User: What surface of the target does this binder cover? The target is a haloacid dehalogenase-like hydrolase from Agrococcus, and the design is a 71-residue minibinder.

Target sequence: MTDTVTDVVLDLDGVLSTRDTFATLLVAAARRSPFVGVRSAPVLVRWVRAGHDVPRHAAASREVARSLLRGVTEPMYDALAHDVGTRLGRVAARASMVEVAAEGRRAGAHIVVATGSEHRLAAAFLAAAGVEHDLLLASTLRFTETGPVFDRHIRGEGKLAALREAGIDVERRRFWTDSFDDFPTARAAASVVLVAPSRYSAASYLASGLTVERLV

Starting design: DEAREEFLRAALRVYRRVADSHSSFDRTLVPQYLAWLFQYFGLRKEAREFARLLRDIDDEGADRFLESLDE

The two are predicted to dock like this:
């Protein structure tokens, strides 16, 4: 019997999905447009050198996305996002987290998914993985003549801002994340569960002094 | 075959920079893109050797890389 229901915010990549959905989409784009894929190598080298600084890393990641998606139209992107998202929802969903979401739903918890991945891609993943949710907050793209660019990129402080703009009281929610990139949201949340964090992220949360739990 | 060794060392250096990244984007993109590059240039022998070298660093990463080669 559940006598208290805690509303949640769930990250997607590394949490609900064992693979990064947007990274997988970018490689799929290279497979379909190999010349674009090959000529993007210098941009990827610069991105690898950007390090752990969240604003610098986010900017470099947007440059990688712009390069690998060069020439992709909105209909082409829609097809790619549907294909990749559906495939990953079938083969890369983290069963323990899907069950957390399902149990929360049955208990009447309000479920928000907040992700740096792109909205159409994230929606396709969630549908294929069978993850019911009340709100999806995801990055958005604007489609230009040279290809898509980020309109909004839900990273770091931007994720917390997007949650608050949507009327989500983060201070009353349990937050499930794998990454120290999400520290601003994690710090604001009522409680935090780490899901399969990297050693860097696990060490960073420990050093921060924030009380966190680990998913077992 | 000195050029082959330099290429493999450079690929490992790139991988090591992201292997423990806070970002799942990095940890997914680099091995998948490298696998695609090896495949696109027909460098299957070099790709298999790279996977063997990866197992000493990141056994799961080696599996992910090999899975990407088969796509």
């Amino acid at each position: 019997m559940t006598d208290t229901v805690t509303d949640v915010v769930l990250d997607l990549d590394g949490v609900l999905s064992t693979r990064d959905t947007f990274a997988t989409l970018l490689v799929a784009a290279a497979r379909r447009s190999p010349f674009v894929g090959v000529r993007s190598a210098p941009v990827l080298v610069r991105w690898v050198r950007a390090g752990h600084d969240v604003p610098r890393h986010a900017a470099a990641s947007r440059e990688v996305a712009r390069s690998l998606l060069r020439g992709v139209t909105e209909p082409m992107y829609d097809a790619l996002a549907h294909d990749v998202g559906t495939r990953l929802g079938r083969v890369a969903a983290r069963a323990s987290m899907v069950e957390v979401a399902a149990e929360g739903r049955r208990a009447g918890a309000h479920i928000v998914v907040a992700t740096g991945s792109e909205h159409r891609l994230a929606a396709a993943f969630l549908a294929a993985a069978g993850v019911e949710h009340d709100l999806l907050l995801a990055s958005t793209l604007r489609f230009t003549e040279t290809g898509p660019v980020f309109d909004r990129h839900i990273r770091g402080e931007g994720k917390l801002a997007a949650l608050r703009e949507a009327g989500i009281d983060v201070e009353r929610r349990r937050f499930w994340t794998d990454s120290f990139d999400d520290f601003p949201t994690a710090r604001a949340a009522a409680s935090v569960v780490l899901v399969a964090p990297s050693r860097y992220s696990a060490a960073s949360y420990l050093a921060s002094g924030l009380t966190v739990e680990r998913l077992v | 075959d000195e050029a082959r060794e330099e290429f493999l060392r450079a690929a490992l250096r790139v991988y090591r920079r992201v292997a423990d990244s806070h970002s799942s984007f990095d940890r997914t993109l680099v091995p998948q893109y490298l696998a695609w590059l090896f495949q696109y240039f027909g460098l299957r022998k070099e790709a298999r050797e790279f996977a063997r070298l990866l197992r000493d660093i990141d056994d799961e990463g080696a599996d992910r890389f090999l899975e990407s080669l088969d796509e």

Model: It covers a largely nonpolar face formed by target helices, along with neighbouring loops rich in charged and polar side chains. The structures discussed here are computer models, and each effect on binding is predicted from them rather than measured.

User: Take the best design so far as the reference, beginning with the starting sequence. What does His22Pro do?

Model: Predicted affinity increases, and His22Pro joins the reference. In this binder loop, proline keeps histidine's contacts with target His52, Asp181 and Tyr200 and the backbone hydrogen bond to Ser179. The hydrogen bond to His52 goes, as do a nearby salt bridge to target Arg199 and a backbone bond to Ser198. Proline's ring may compensate by holding the loop in a suitable shape.

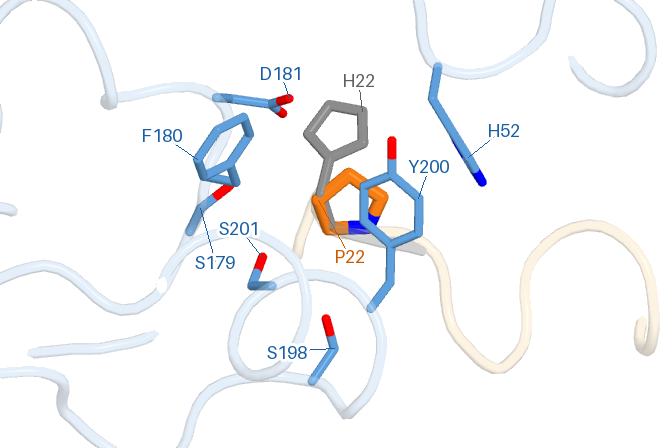
His22Pro, with the old side chain gray, the new one orange, and target residues including His52, Asp181 and Tyr200 blue. Only one of the repeated predictions is pictured each time, with dashes for its possible hydrogen bonds; some don't hold up in repeat predictions, and the text doesn't count them.

User: What about Trp36Asp in the binder's second helix?

Model: It decreases predicted affinity. Tryptophan spreads across target Ala30, Arg31, Pro34, Gly37 and Val38, whereas aspartate reaches only Arg31. The new salt bridge there apparently cannot replace broad coverage of a mostly nonpolar patch.

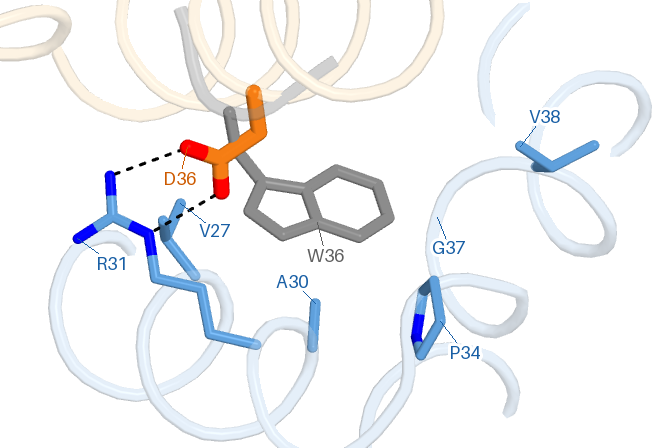
Trp36Asp beside target Ala30, Arg31, Pro34 and Val38.

User: How does Glu60His fare?

Model: Predicted affinity is essentially unchanged, so the reference stays. Neither side chain at this position in the fourth helix makes a lasting contact with the target.

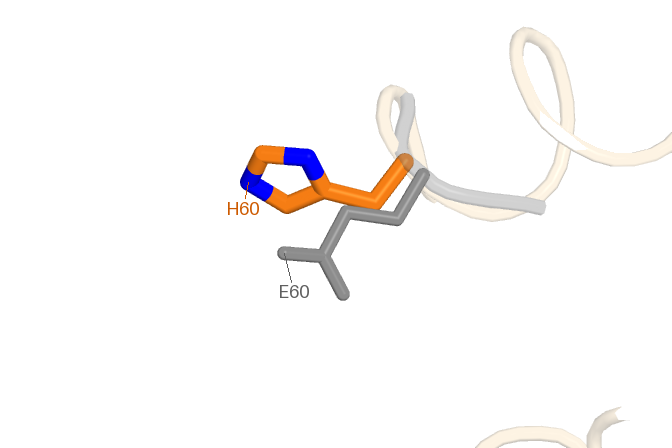
Glu60His, with no target residue close enough to show.

User: The next step is Leu29Tyr. What happens?

Model: Predicted affinity decreases sharply. Leucine, in the second helix, rests against target Ala23 and Trp47. Tyrosine reaches Leu26, Val27, Leu44, Trp47 and Leu68 on the target, but binder Val14, Phe25 and Trp36 each give up some contact. A larger ring with a polar tip may fit this hydrophobic site poorly and unsettle the surrounding interface.

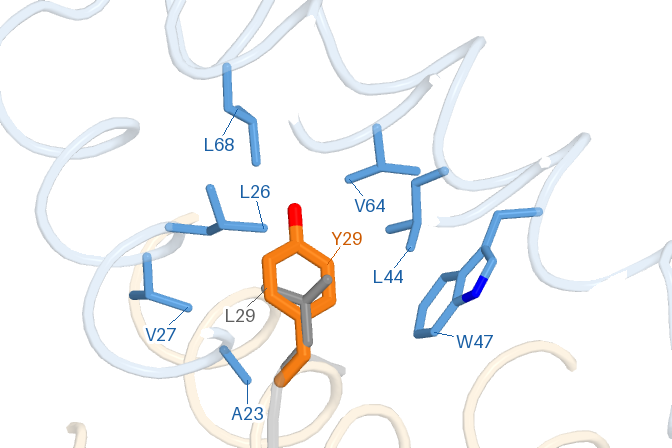
Leu29Tyr among target Ala23, Leu26, Leu44 and Trp47.

User: And Ser21Asn?

Model: This edit decreases predicted affinity. The loop serine only grazes target His52 and Ser198, and asparagine is similarly marginal near His57 and Ser198. The likelier cost lies next door, where binder Asp20 loses its hydrogen bonds to the backbone of target Arg199 and Tyr200.

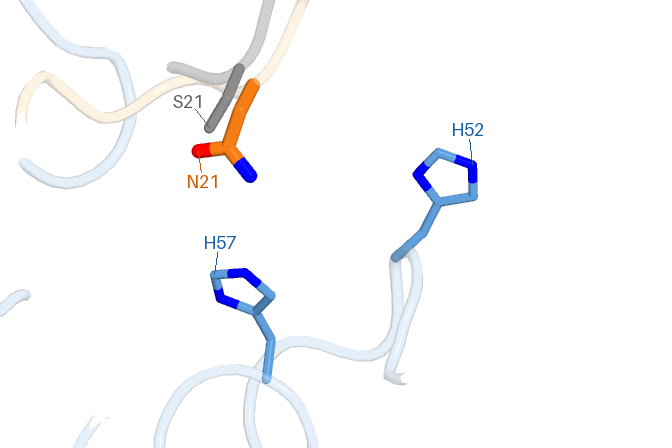
Ser21Asn near target His52 and His57.

User: What follows from Pro22Met?

Model: A large decrease in predicted affinity. Methionine retains proline's partners and adds contact with target Val54 and a backbone hydrogen bond to Ser201. The loop's salt bridge to target Arg199 and bond to Ser198 return, while binder Phe25 leaves target Ser61. These contacts hardly explain the drop, though it fits the idea that proline's rigidity matters.

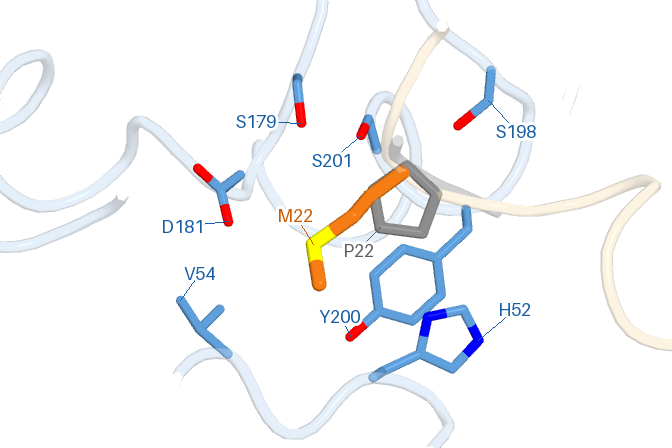
Pro22Met with target His52, Val54, Asp181 and Tyr200.

User: How about Asp20Leu in the same binder loop?

Model: Predicted affinity decreases. Aspartate lies against target Arg199 and Tyr200 and hydrogen-bonds to their backbone. Leucine's side chain cannot form such bonds and merely brushes target His52 and Tyr200, so the loop probably loses a polar anchor.

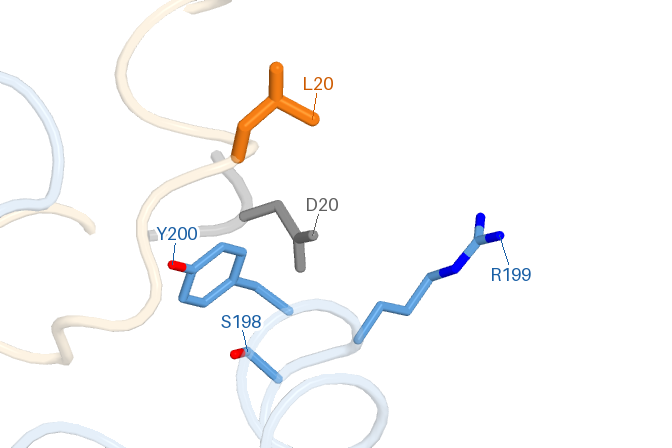
Binder Asp20Leu beside target Ser198, Arg199 and Tyr200.

User: What is the effect of Phe25Val?

Model: Predicted affinity decreases steeply. From the second helix, phenylalanine nestles among target Asp20, Phe22, Ala23, Leu26, Trp47 and Ser61. Valine keeps the backbone hydrogen bond to target Asp20 but touches only that residue and Trp47. It seems too short to fill the pocket the ring occupies.

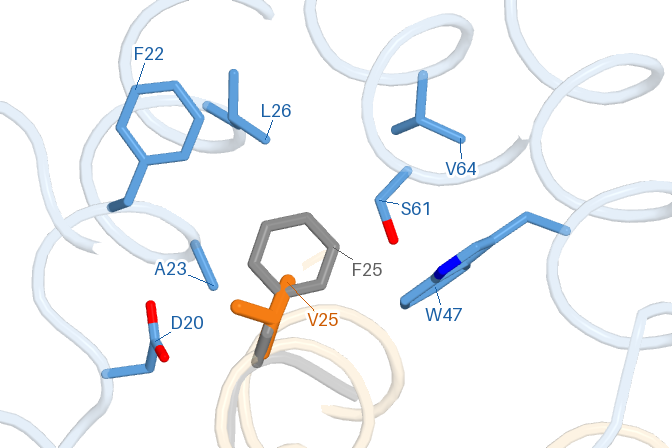
Phe25Val among target Asp20, Phe22, Leu26 and Trp47.

User: And the step to Arg17Ser?

Model: Predicted affinity holds about level, and the edit is not kept. Arginine in the first helix leans on target Val48 and Arg49, while serine scarcely reaches Val48. Those contacts appear to contribute little.

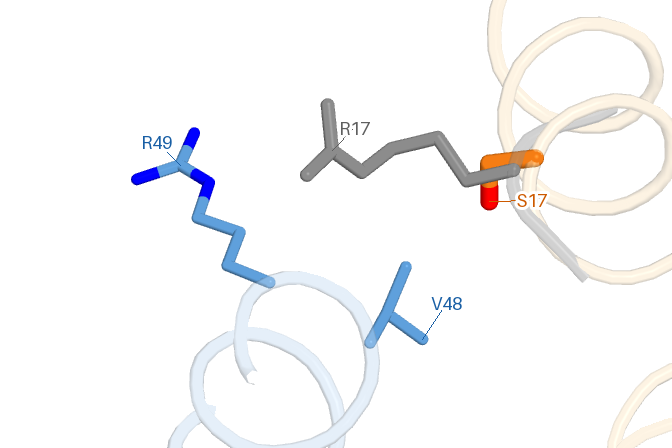
Arg17Ser near target Val48 and Arg49.

User: What does Leu29Val do?

Model: It greatly decreases predicted affinity. Valine still meets target Ala23 but loses Trp47, and contacts shift elsewhere, with binder Asp20 letting go of target Arg199. Together with the tyrosine result, this suggests a site sensitive to size and shape. Valine's weaker tendency to form helices could add to the cost.

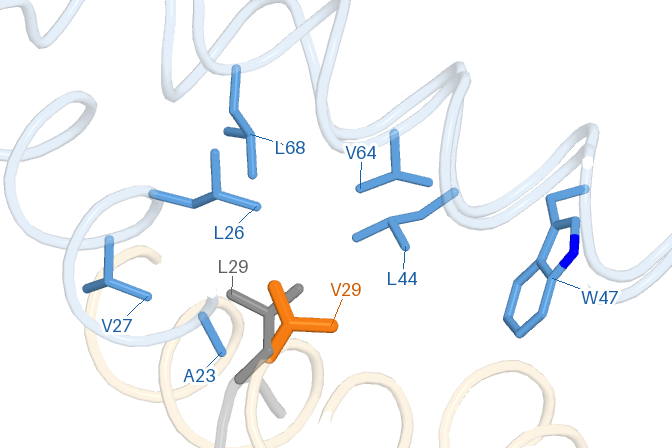
Leu29Val with target Ala23, Leu44 and Trp47.

User: How does Trp36Phe compare with the reference?

Model: Predicted affinity increases, so the reference now carries Trp36Phe alongside His22Pro. Phenylalanine covers the same target residues as tryptophan: Ala30, Arg31, Pro34, Gly37 and Val38. Binder Tyr33 gains a hydrogen bond to the backbone of target Ala41, binder Leu37 meets target Val38, and binder Ser68 adds a hydrogen bond to target Arg31. The smaller ring may preserve coverage while letting its neighbours settle closer.

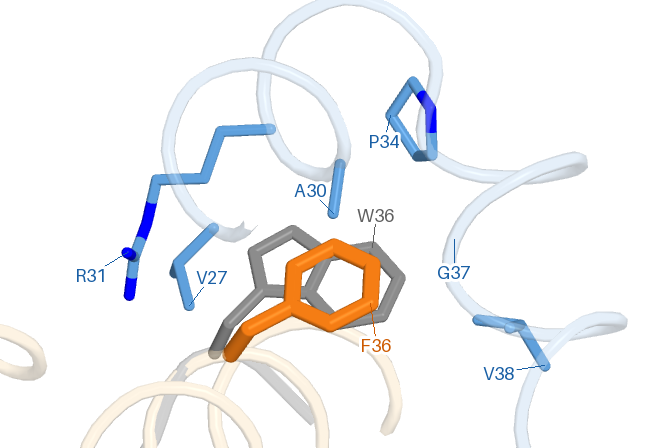
Trp36Phe against target Ala30, Arg31, Pro34, Gly37 and Val38.

User: What happens with Phe65Val?

Model: There is a decrease in predicted affinity. Neither residue, in the fourth helix, touches the target consistently, so the interface contacts offer no explanation. Phenylalanine might help support the binder's own fold.

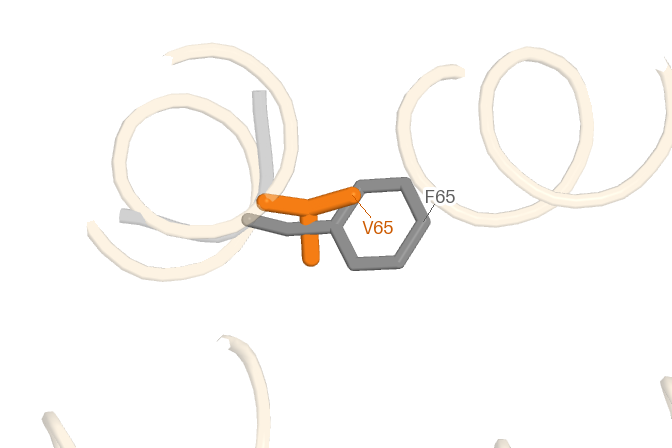
Phe65Val, with no target residue within drawing range.

User: And Ser68Ala?

Model: Predicted affinity stays much the same, and serine remains in the reference. At this fourth-helix position, alanine keeps the backbone hydrogen bond to target Arg31 but lacks the hydroxyl for the side-chain bond, which therefore looks dispensable.

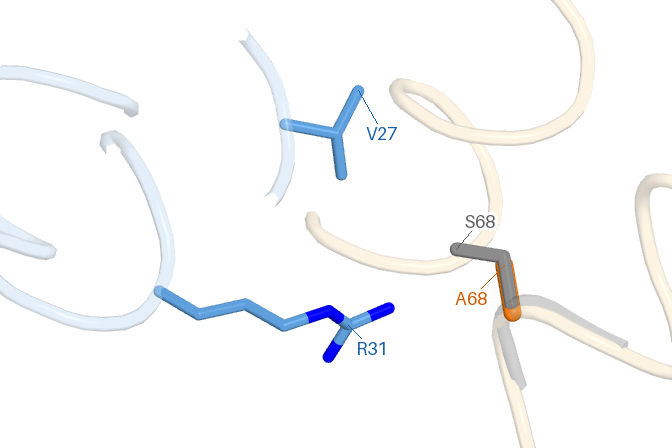
Ser68Ala near target Val27 and Arg31.

User: What comes of Asp26Phe?

Model: Predicted affinity decreases. Aspartate in the second helix touches target Trp47 and His57 and hydrogen-bonds to the latter. Phenylalanine touches both and reaches Ala60, but forfeits the bond, and binder Phe25 and Leu29 lose contact with target Trp47. The added bulk plausibly disturbs their fit.

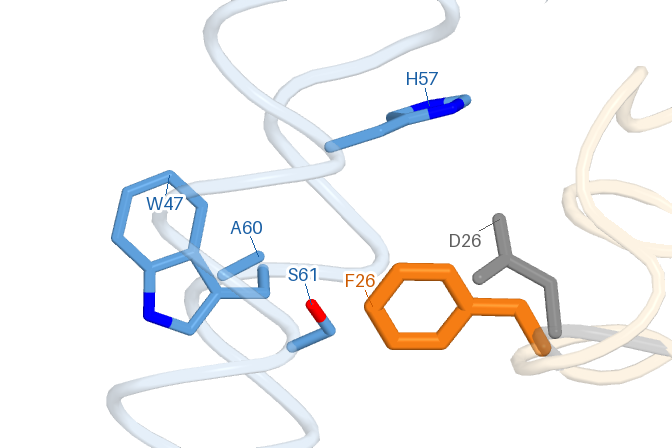
Asp26Phe beside target Trp47, His57 and Ala60.

User: How does Tyr40Met turn out?

Model: It leaves predicted affinity about where it is, and tyrosine stays. Both side chains reach from the second helix to target Pro34 and Val38, suggesting that this contact does not require an aromatic ring.

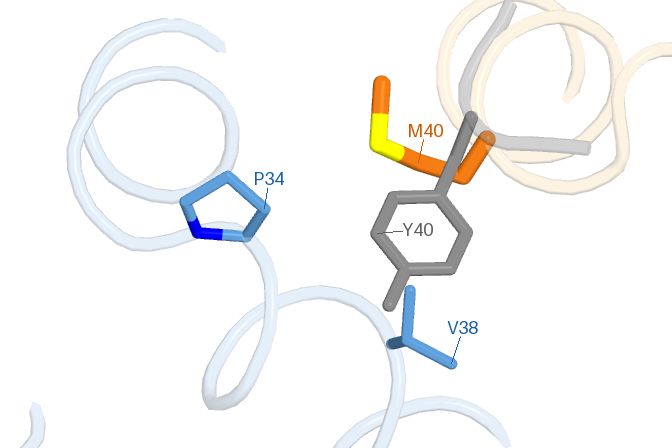
Tyr40Met with target Pro34 and Val38.

User: What about Ile57Lys?

Model: Predicted affinity shows no clear change, so the reference stands. This position in the third helix has no persistent target partner with either residue.

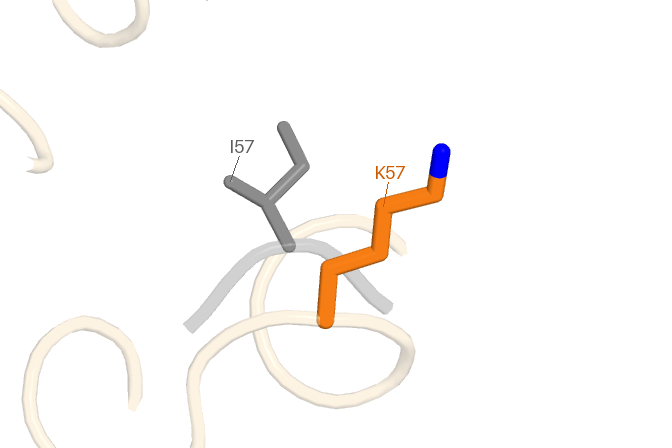
Ile57Lys, with no target residue near enough to appear.

User: What does Thr28Asp do?

Model: Predicted affinity is roughly unchanged, and the edit is not carried forward. Both residues, in the second helix, touch target Asp20 and hydrogen-bond to its backbone. Aspartate exchanges contact with target Ala23 for Arg19, apparently an even trade.

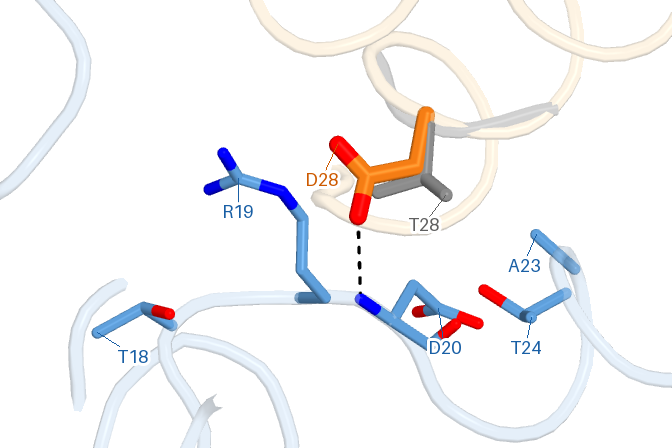
Thr28Asp near target Arg19, Asp20 and Ala23.

User: Which design is best overall?

Model: The reference with His22Pro and Trp36Phe, which shows a large increase in predicted affinity over the start and has a confidently modelled interface.

Final design: DEAREEFLRAALRVYRRVADSPSSFDRTLVPQYLAFLFQYFGLRKEAREFARLLRDIDDEGADRFLESLDE

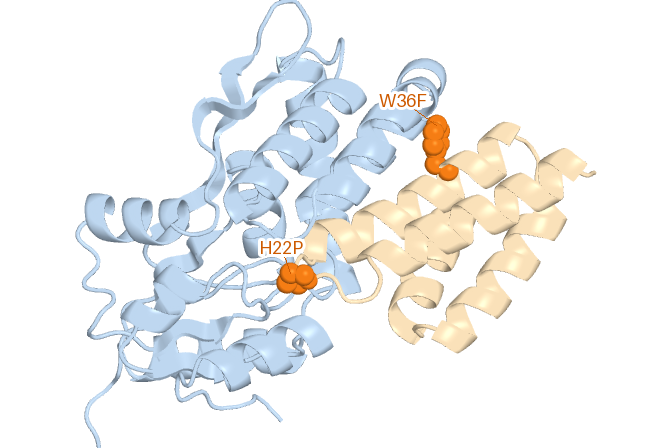
The whole final complex, with the target pale blue, the binder pale orange, and the side chains changed by His22Pro and Trp36Phe as orange spheres.

User: So what does this target want from a binder?

Model: The predictions favor closely fitted hydrophobic side chains along the binder's second helix. That means phenylalanine at 25 in the pocket by target Phe22 and Trp47, leucine at 29 against target Trp47, and an aromatic ring at 36, preferably phenylalanine, over the patch from target Ala30 to Val38.

On the polar side, they favor proline at binder position 22, serine over asparagine at 21, and aspartates at 20 and 26. The first aspartate bonds to the backbone of target Arg199 and Tyr200, and the second to target His57. Binder Phe65 is also worth keeping, although it lacks a consistent target contact, while positions 17, 28, 40, 57, 60 and 68 tolerate the replacements tried.

The predictions argue against shrinking binder residues 25 or 29 to valine, putting bulky rings at 26 or 29, placing methionine at 22, making 20 nonpolar, or trading the ring at 36 for a salt bridge. They favor side chains that suit their site and leave neighbouring contacts intact over ones that simply reach more of the target.